Designing a minibinder against acyl-homoserine-lactone synthase

How can a small protein satisfy a site that is both greasy and charged? That was the problem posed by the acyl-homoserine-lactone synthase of Aliivibrio fischeri, where aromatic and aliphatic side chains lay among arginines and strands offering backbone hydrogen bonds. All the structures and outcomes here were computed, and none was measured.

The target sequence: MAVMIKKSDFLGIPSEEYRGILSLRYQVFKRRLEWDLVSEDNLESDEYDNSNAEYIYACDDAEEVNGCWRLLPTTGDYMLKTVFPELLGDQVAPRDPNIVELSRFAVGKNSSKINNSASEITMKLFQAIYKHAVSQGITEYVTVTSIAIERFLKRIKVPCHRIGDKEIHLLGNTRSVVLSMPINDQFRKAVSN

The starting binder, of 63 residues: MTFKEKVIDLIKKGDNKELKKLYDKHPKEVHKVFNDVYYESDDEELLENADEAFIEVADFPMF

This is the structural model for those sequences.
């Protein structure tokens, strides 16, 4: 199946694609990883799915969503600031129109027949957030994520470094850190091929 | 052999097909083992095998 990368804001996203994102999030976070999240009708959403949110996502020919990012401005409420402030230690949460939080990254892994798609979709989604950042003047992404993702980013050479108290925190069953991902030439090279 | 030991053995062997099957049945538990390996181990060969397995097998959670 051919996969297209799409971008929409909360108010403009077609209903079926939005439901596809929420369904993928339910499958990954609630069902498979058993995170303690609210869900209804096999859809996972939270209070950050609002008019400030943007989504970058992968759709196939059947209009099924196979991967997603949620982007939240740091000029409002976002997850590091309002859900995980303890990771900041004594630092103030970033508040800058050129800094955006990445959240709710998910890629469909349950389709074993197209396993090539998971790795390809992941890299297309990283390329997409790079292109989005350049087009919007974003200079940096921030994210709360696992040390496994930190290691993956370093292996594929996407630039990242710890911010906040720089300590590993156990969030549920996940050893987590806060990362900054600067938009620079290293990022461009990592996602160009 | 414990569940954790079984997962680590599969990572060391590079048997990602069996890891995928195990992940599909016990995704939370396998995901936890990957997190534990990355936190606890200094074994670079194991860590490199885990890197390759993780992208093929596991979900990539960001909060």

The binder's third and fourth helices lay against the target, while its terminal loop, a tail ending at Phe63, reached the target's strands. Each round changed the reference, meaning the best binder so far.

In round 1, the computation for p.Asp59Trp+p.Phe60Leu gave weaker binding. In the tail, Trp59 still touched the target's Val28 but gave up the salt bridge to its Arg32, while Leu60 kept phenylalanine's hydrophobic partners. The lost charge pair may have mattered, although neither change was isolated.

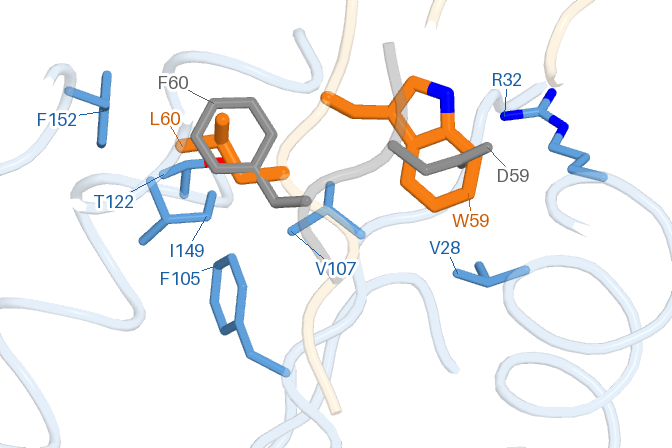
Here are p.Asp59Trp+p.Phe60Leu near target Arg32 and Phe152, with old side chains gray, new ones orange and target residues blue. Only one of the repeated predictions is pictured each time, with dashes for its possible hydrogen bonds; the text goes by what most predictions agree on, which may be fewer bonds.

In round 2, the binder with p.Met62Asp was expected to bind about as avidly as the reference, which stayed. This tail residue stopped touching the target's Trp69 but gained hydrogen bonds to its Thr143 and Phe105 backbone. Perhaps polar contacts compensated for lost packing.

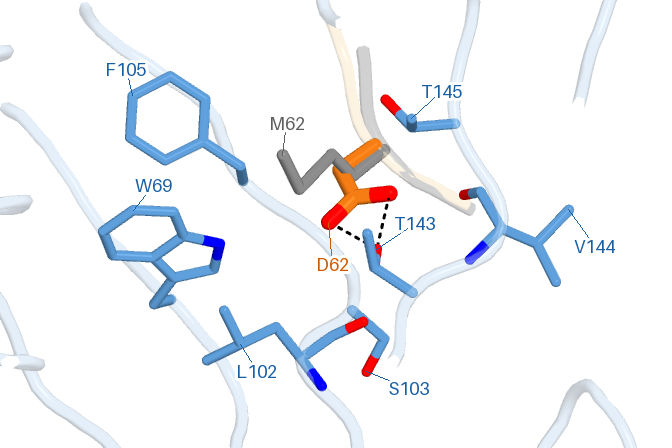
The change p.Met62Asp is shown among target Trp69, Phe105 and Thr143.

Round 3 set p.Ile55Glu against the reference, and the predicted advantage went to the variant by a wide margin. On the fourth helix, Glu55 preserved isoleucine's contacts with target Phe152 and Lys109 and added a salt bridge to target Arg155, which lost its bridges to binder Asp51 and Glu52. Glutamate plausibly offered both methylene groups for the ring and a better placed charge. This became the reference.

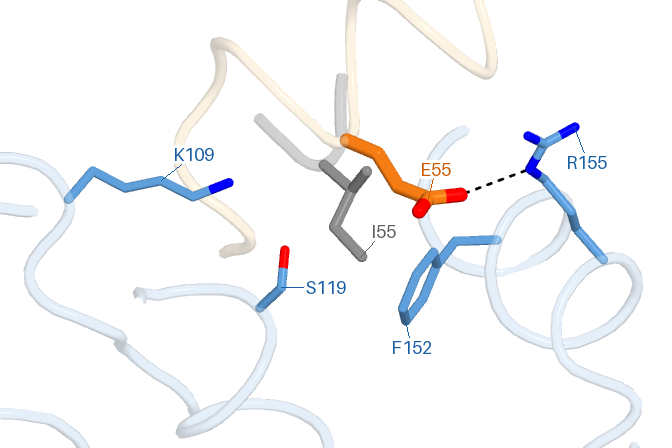
The change p.Ile55Glu is shown beside target Lys109, Phe152 and Arg155.

In round 4, for p.Tyr39Glu+p.Glu40Asp+p.Phe60Tyr, the modelled binding outlook was strongly negative. On the third helix, Glu39 paired with target Arg175 but abandoned target Ile147 and Ile168. Binder position 40 hardly participated, and Tyr60 brought a hydroxyl into hydrophobic surroundings. Either lost packing or that hydroxyl could have been costly.

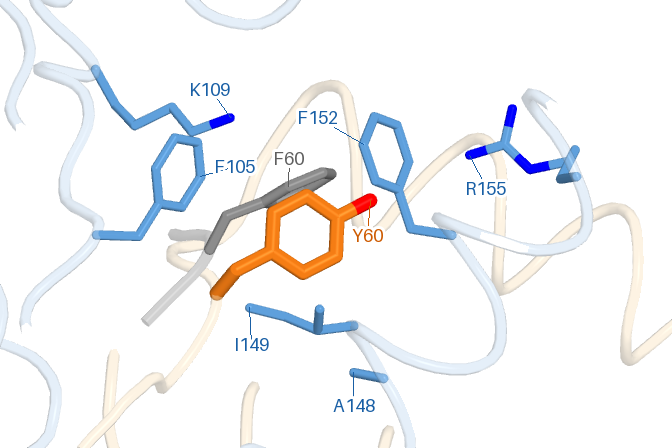
This view shows p.Phe60Tyr near target Phe105, Ile149 and Phe152.

With p.Tyr39Asp+p.Glu55Pro+p.Met62Phe, in round 5, the binder was predicted to hold far less tightly. Position 39 again left the target's isoleucines, and Pro55 lost the bridge to target Arg155 while possibly straining its helix. Phe62 retained methionine's contacts, making it the less likely culprit.

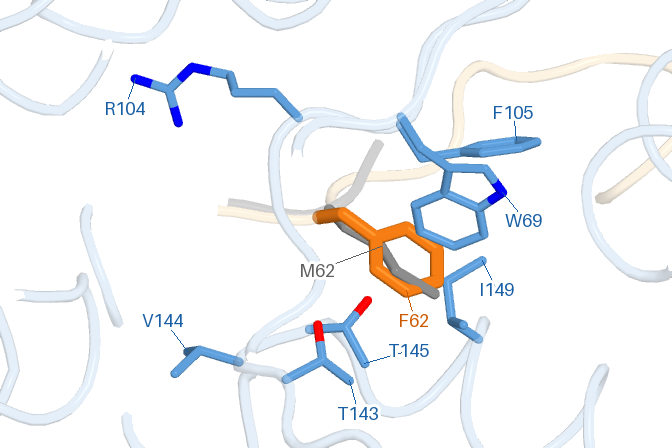
This view shows p.Met62Phe among target Trp69, Phe105 and Ile149.

In round 6, p.Glu55Gly+p.Asp59Glu+p.Pro61Met gave weaker computed binding. Glu59 kept the bridge to target Arg32, and Met61 traded the target's Phe29, Leu33 and Trp35 for its Phe105 and Ile149. Gly55 had no side chain for target Phe152 or Arg155, which probably contributed.

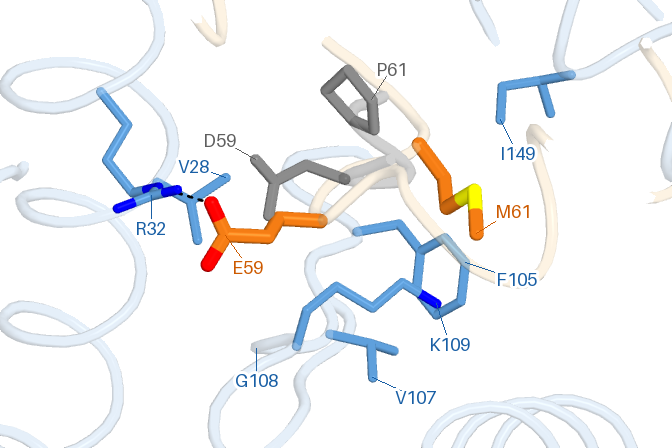
Here are p.Asp59Glu+p.Pro61Met with target Arg32, Phe105 and Ile149.

In round 7, the binder with p.Phe60Trp was expected to bind less avidly than the reference. The larger ring still met target Phe105, Ile149 and Phe152, and also reached Thr122. The contacts offered no clear explanation, though crowding was possible.

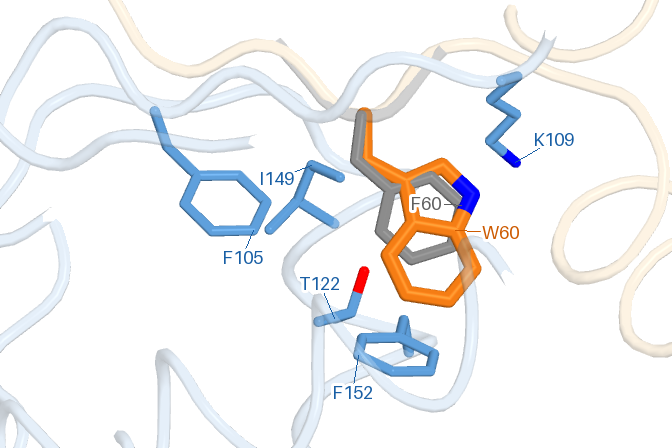
The change p.Phe60Trp is shown among target Phe105, Thr122 and Phe152.

Round 8 compared p.Leu47Tyr with the reference, and predicted binding heavily favored the reference. Either side chain on the fourth helix lay against target Arg151, but binder Lys28 and Asn35 lost hydrogen bonds to the target's backbone. The bulkier ring may have disturbed how the helices sat.

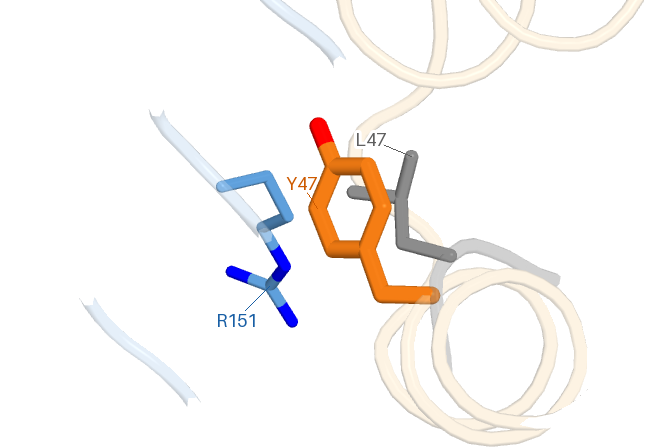
The change p.Leu47Tyr is shown beside target Arg151.

In round 9, for p.Asp36Trp+p.Asp51Glu, the computed binding outlook was sharply negative. Trp36, on the third helix, surrendered the bridge to target Arg175 and found no steady partner. Glu51, on the fourth, bridged target Arg155 as well as Arg151, but that apparently could not offset the losses, which included contacts from binder Lys28.

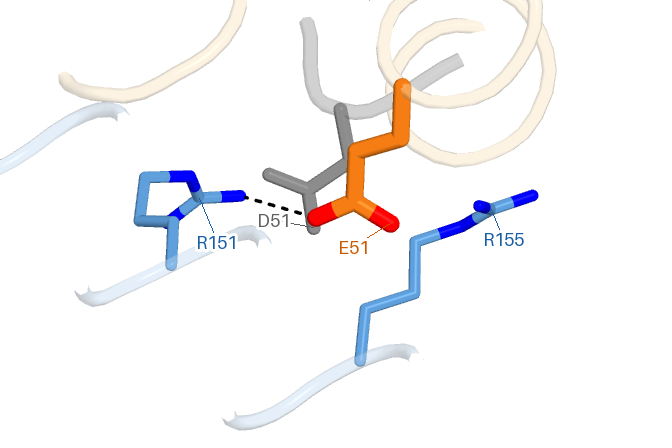
This view shows p.Asp51Glu with target Arg151 and Arg155.

With p.Asn35Gln+p.Met62Phe+p.Phe63Lys, in round 10, the modelled binder appeared to hold about as tightly, and the reference stayed. Gln35 kept the hydrogen bond to target Arg175, and Phe62 kept methionine's partners. Lys63 lay against target Trp35 and Phe84 as phenylalanine had, suggesting that a long aliphatic stem could substitute for a ring.

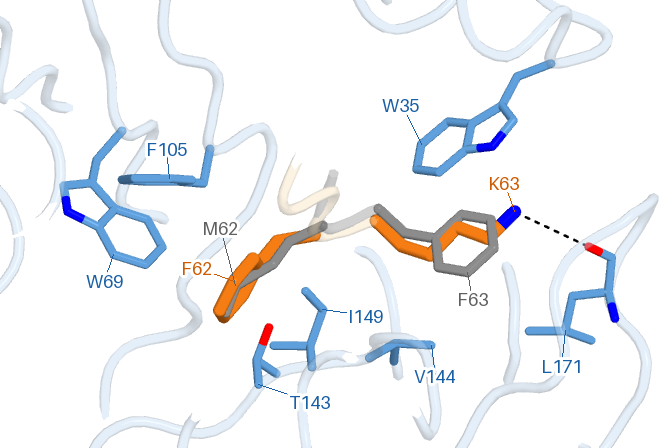
Here are p.Met62Phe+p.Phe63Lys among target Trp35, Trp69 and Phe105.

In round 11, the computation for p.Pro27Glu+p.Lys28Met+p.Tyr38Val gave much weaker binding. Along the third helix, Glu27 lost proline's packing against target Arg32, Met28 lost the bridge to target Glu34, and the smaller Val38 no longer reached target Ala148. The whole binder shifted, and no single change could be blamed.

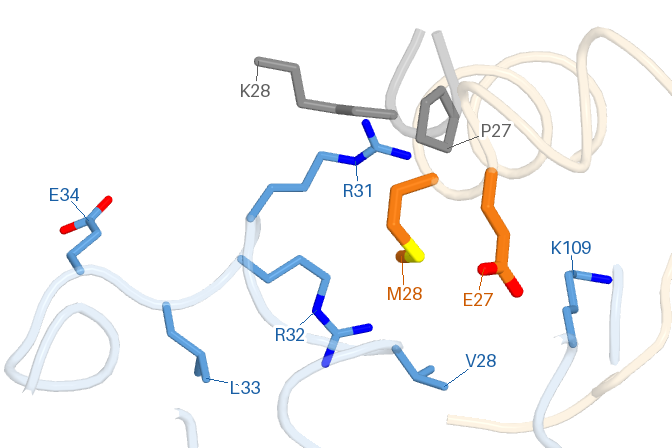
Here are p.Pro27Glu+p.Lys28Met near target Arg31, Arg32 and Glu34.

In round 12, the binder with p.Asn35Glu+p.Phe63Arg was expected to bind about as avidly as the reference, and was not kept. Glu35 preserved the hydrogen bond to the target's Arg175 backbone. Arg63, like lysine, maintained packing against target Trp35 and Phe84 and added a bond to the target's Leu171 backbone.

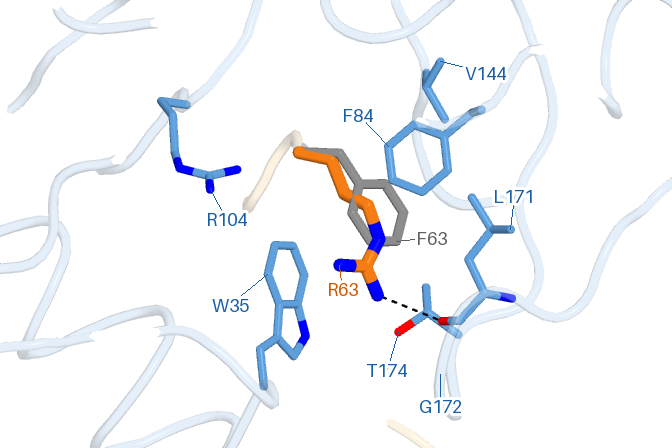
The change p.Phe63Arg is shown among target Trp35, Phe84 and Leu171.

Round 13 set p.Pro27Tyr+p.Asp59Thr+p.Phe63Trp against the reference, which had a large predicted advantage. Tyr27 still touched target Arg32, and Trp63 retained most of phenylalanine's neighbors. Thr59, however, only grazed the target and lost its bridge to that arginine, again suggesting a role for an acid there.

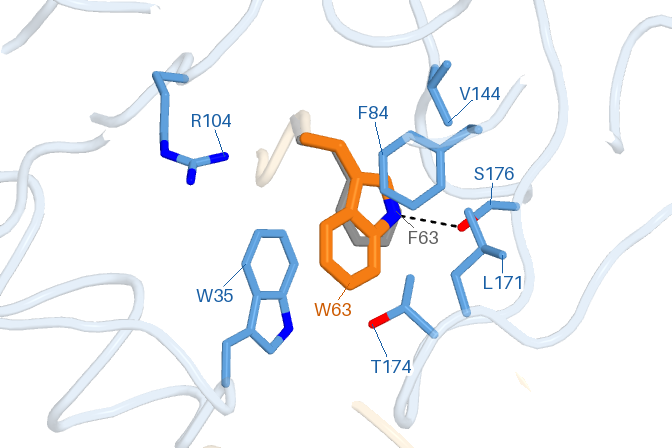
This view shows p.Phe63Trp near target Trp35, Phe84 and Ser176.

In round 14, for p.Tyr39Asp+p.Leu47Glu+p.Phe63Asn, the predicted binding outlook was strongly negative. The old side chains had rested against target Ile147, Arg151 and Trp35, respectively, among others. The variant could not be placed reliably, so its contacts were unknown, but losing so much hydrophobic surface was a plausible cause.

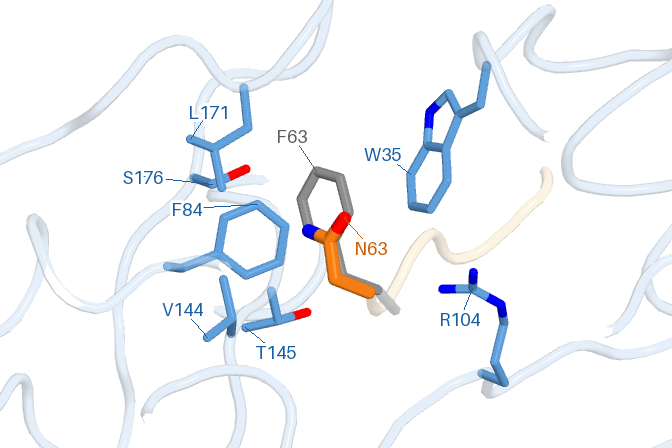
The change p.Phe63Asn is drawn with target Trp35, Phe84 and Val144.

With p.Phe63Tyr, in round 15, the binder was predicted to hold about as tightly, leaving the reference in place. The ring stayed against target Trp35 and Phe84 and added hydrogen bonds to target Leu171 and Ser176. Those bonds may only have repaid the cost of taking a hydroxyl out of water.

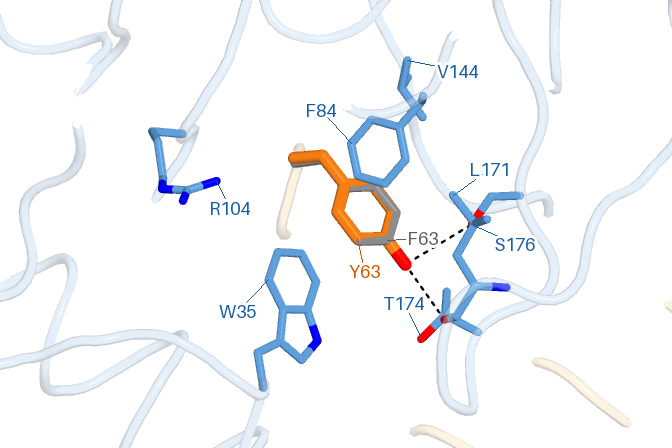
This view shows p.Phe63Tyr with target Trp35, Leu171 and Ser176.

In round 16, p.Asn35Pro+p.Met62Lys+p.Phe63Asn gave far weaker computed binding. No trustworthy arrangement of the complex emerged. Proline may have disrupted the third helix where asparagine had bonded to target Arg175, while the tail lost the hydrophobic groups that had met target Trp69 and Trp35.

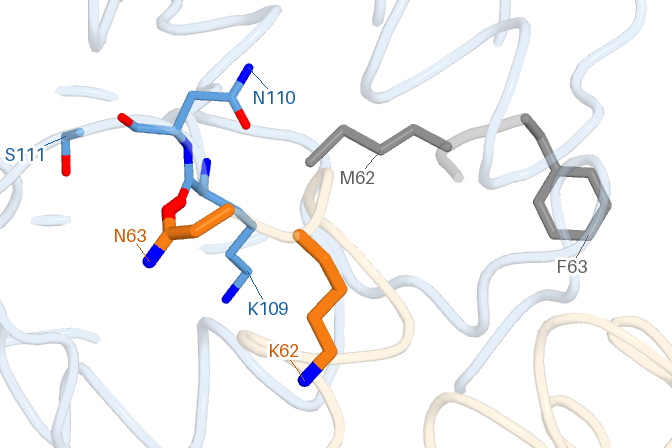
Here are p.Met62Lys+p.Phe63Asn, with the old binder laid onto the new pose, near target Lys109, Asn110 and Ser111.

In round 17, the binder with p.Phe63Trp alone was expected to bind about as avidly as the reference, which stayed. The indole kept the packing against target Trp35 and Phe84 and added a hydrogen bond to target Ser176. This suggested that the loss in round 13 came from the other changes, or from the combination.

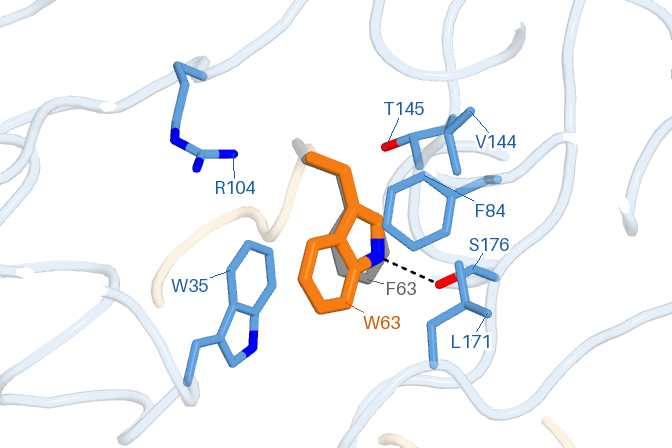
The change p.Phe63Trp is shown among target Trp35, Val144 and Ser176.

Round 18 compared p.His31Gln+p.Glu56Lys with the reference, and the variant had a slight predicted edge. Gln31, on the third helix, touched target Leu33 as histidine had. Binder position 56 went from brushing target Lys109 to having no steady partner. The contacts did not explain the gain, but both changes were carried forward.

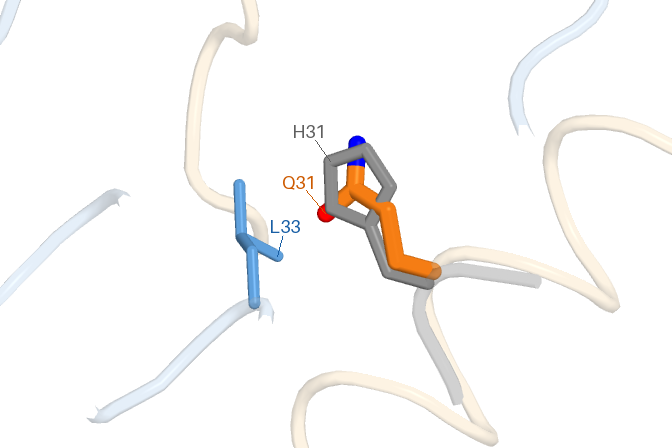
The change p.His31Gln is shown beside target Leu33.

In round 19, for p.Phe60Leu+p.Pro61Thr+p.Met62Ile, the modelled binding outlook was positive. Leu60 kept target Ile149 and Phe152 but left Phe105. Thr61 held on to target Trp35 and exchanged Ile149 and Thr145 for Phe29. Ile62 stayed against target Trp69 and added a backbone hydrogen bond with target Phe105. Beta-branched residues favor extended chains, which may have helped the tail pair with the strand, though no change was isolated. All three were kept.

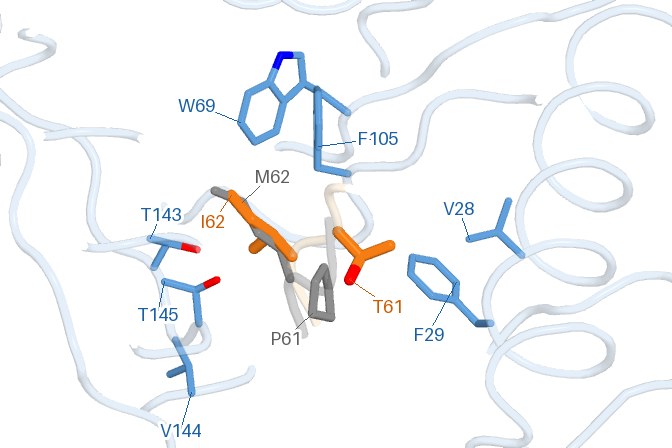
Here are p.Pro61Thr+p.Met62Ile among target Phe29, Trp69 and Phe105.

The best design overall thus carried p.His31Gln+p.Ile55Glu+p.Glu56Lys+p.Phe60Leu+p.Pro61Thr+p.Met62Ile. It was predicted to bind far better than the start, with a confidently modelled interface.

Its sequence: MTFKEKVIDLIKKGDNKELKKLYDKHPKEVQKVFNDVYYESDDEELLENADEAFEKVADLTIF

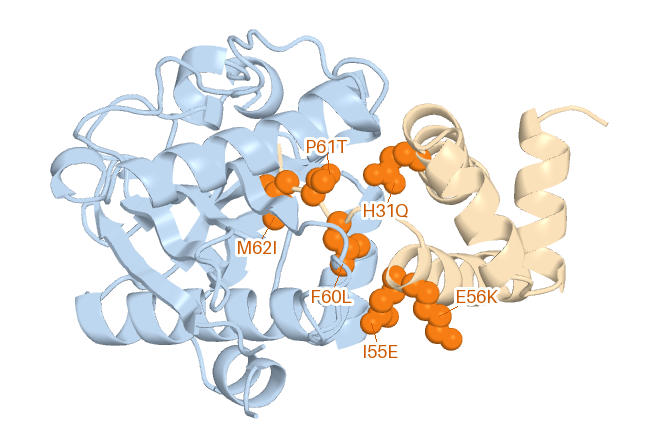
The whole final complex is shown with the target pale blue, the binder pale orange and side chains differing from the start as orange spheres.

So what did this target want? The predictions favored acids facing its arginines, most clearly binder Glu55, which met both target Phe152 and Arg155. Combined changes also argued for keeping binder Asp59 opposite target Arg32 and binder Asp36 opposite target Arg175, along with the packing of binder Tyr38 and Tyr39 around target Ile147.

In the binder's tail, the predictions favored Leu60, Thr61 and Ile62 together, with backbone bonds to target Arg104 and Phe105. Position 62 was tolerant, even of aspartate, and position 63 accepted rings or long basic side chains that could cover target Trp35 and Phe84. The predictions disfavored extra bulk at binder positions 47 and 60 and, less certainly, new prolines within the helices or several short polar replacements for packing residues at once.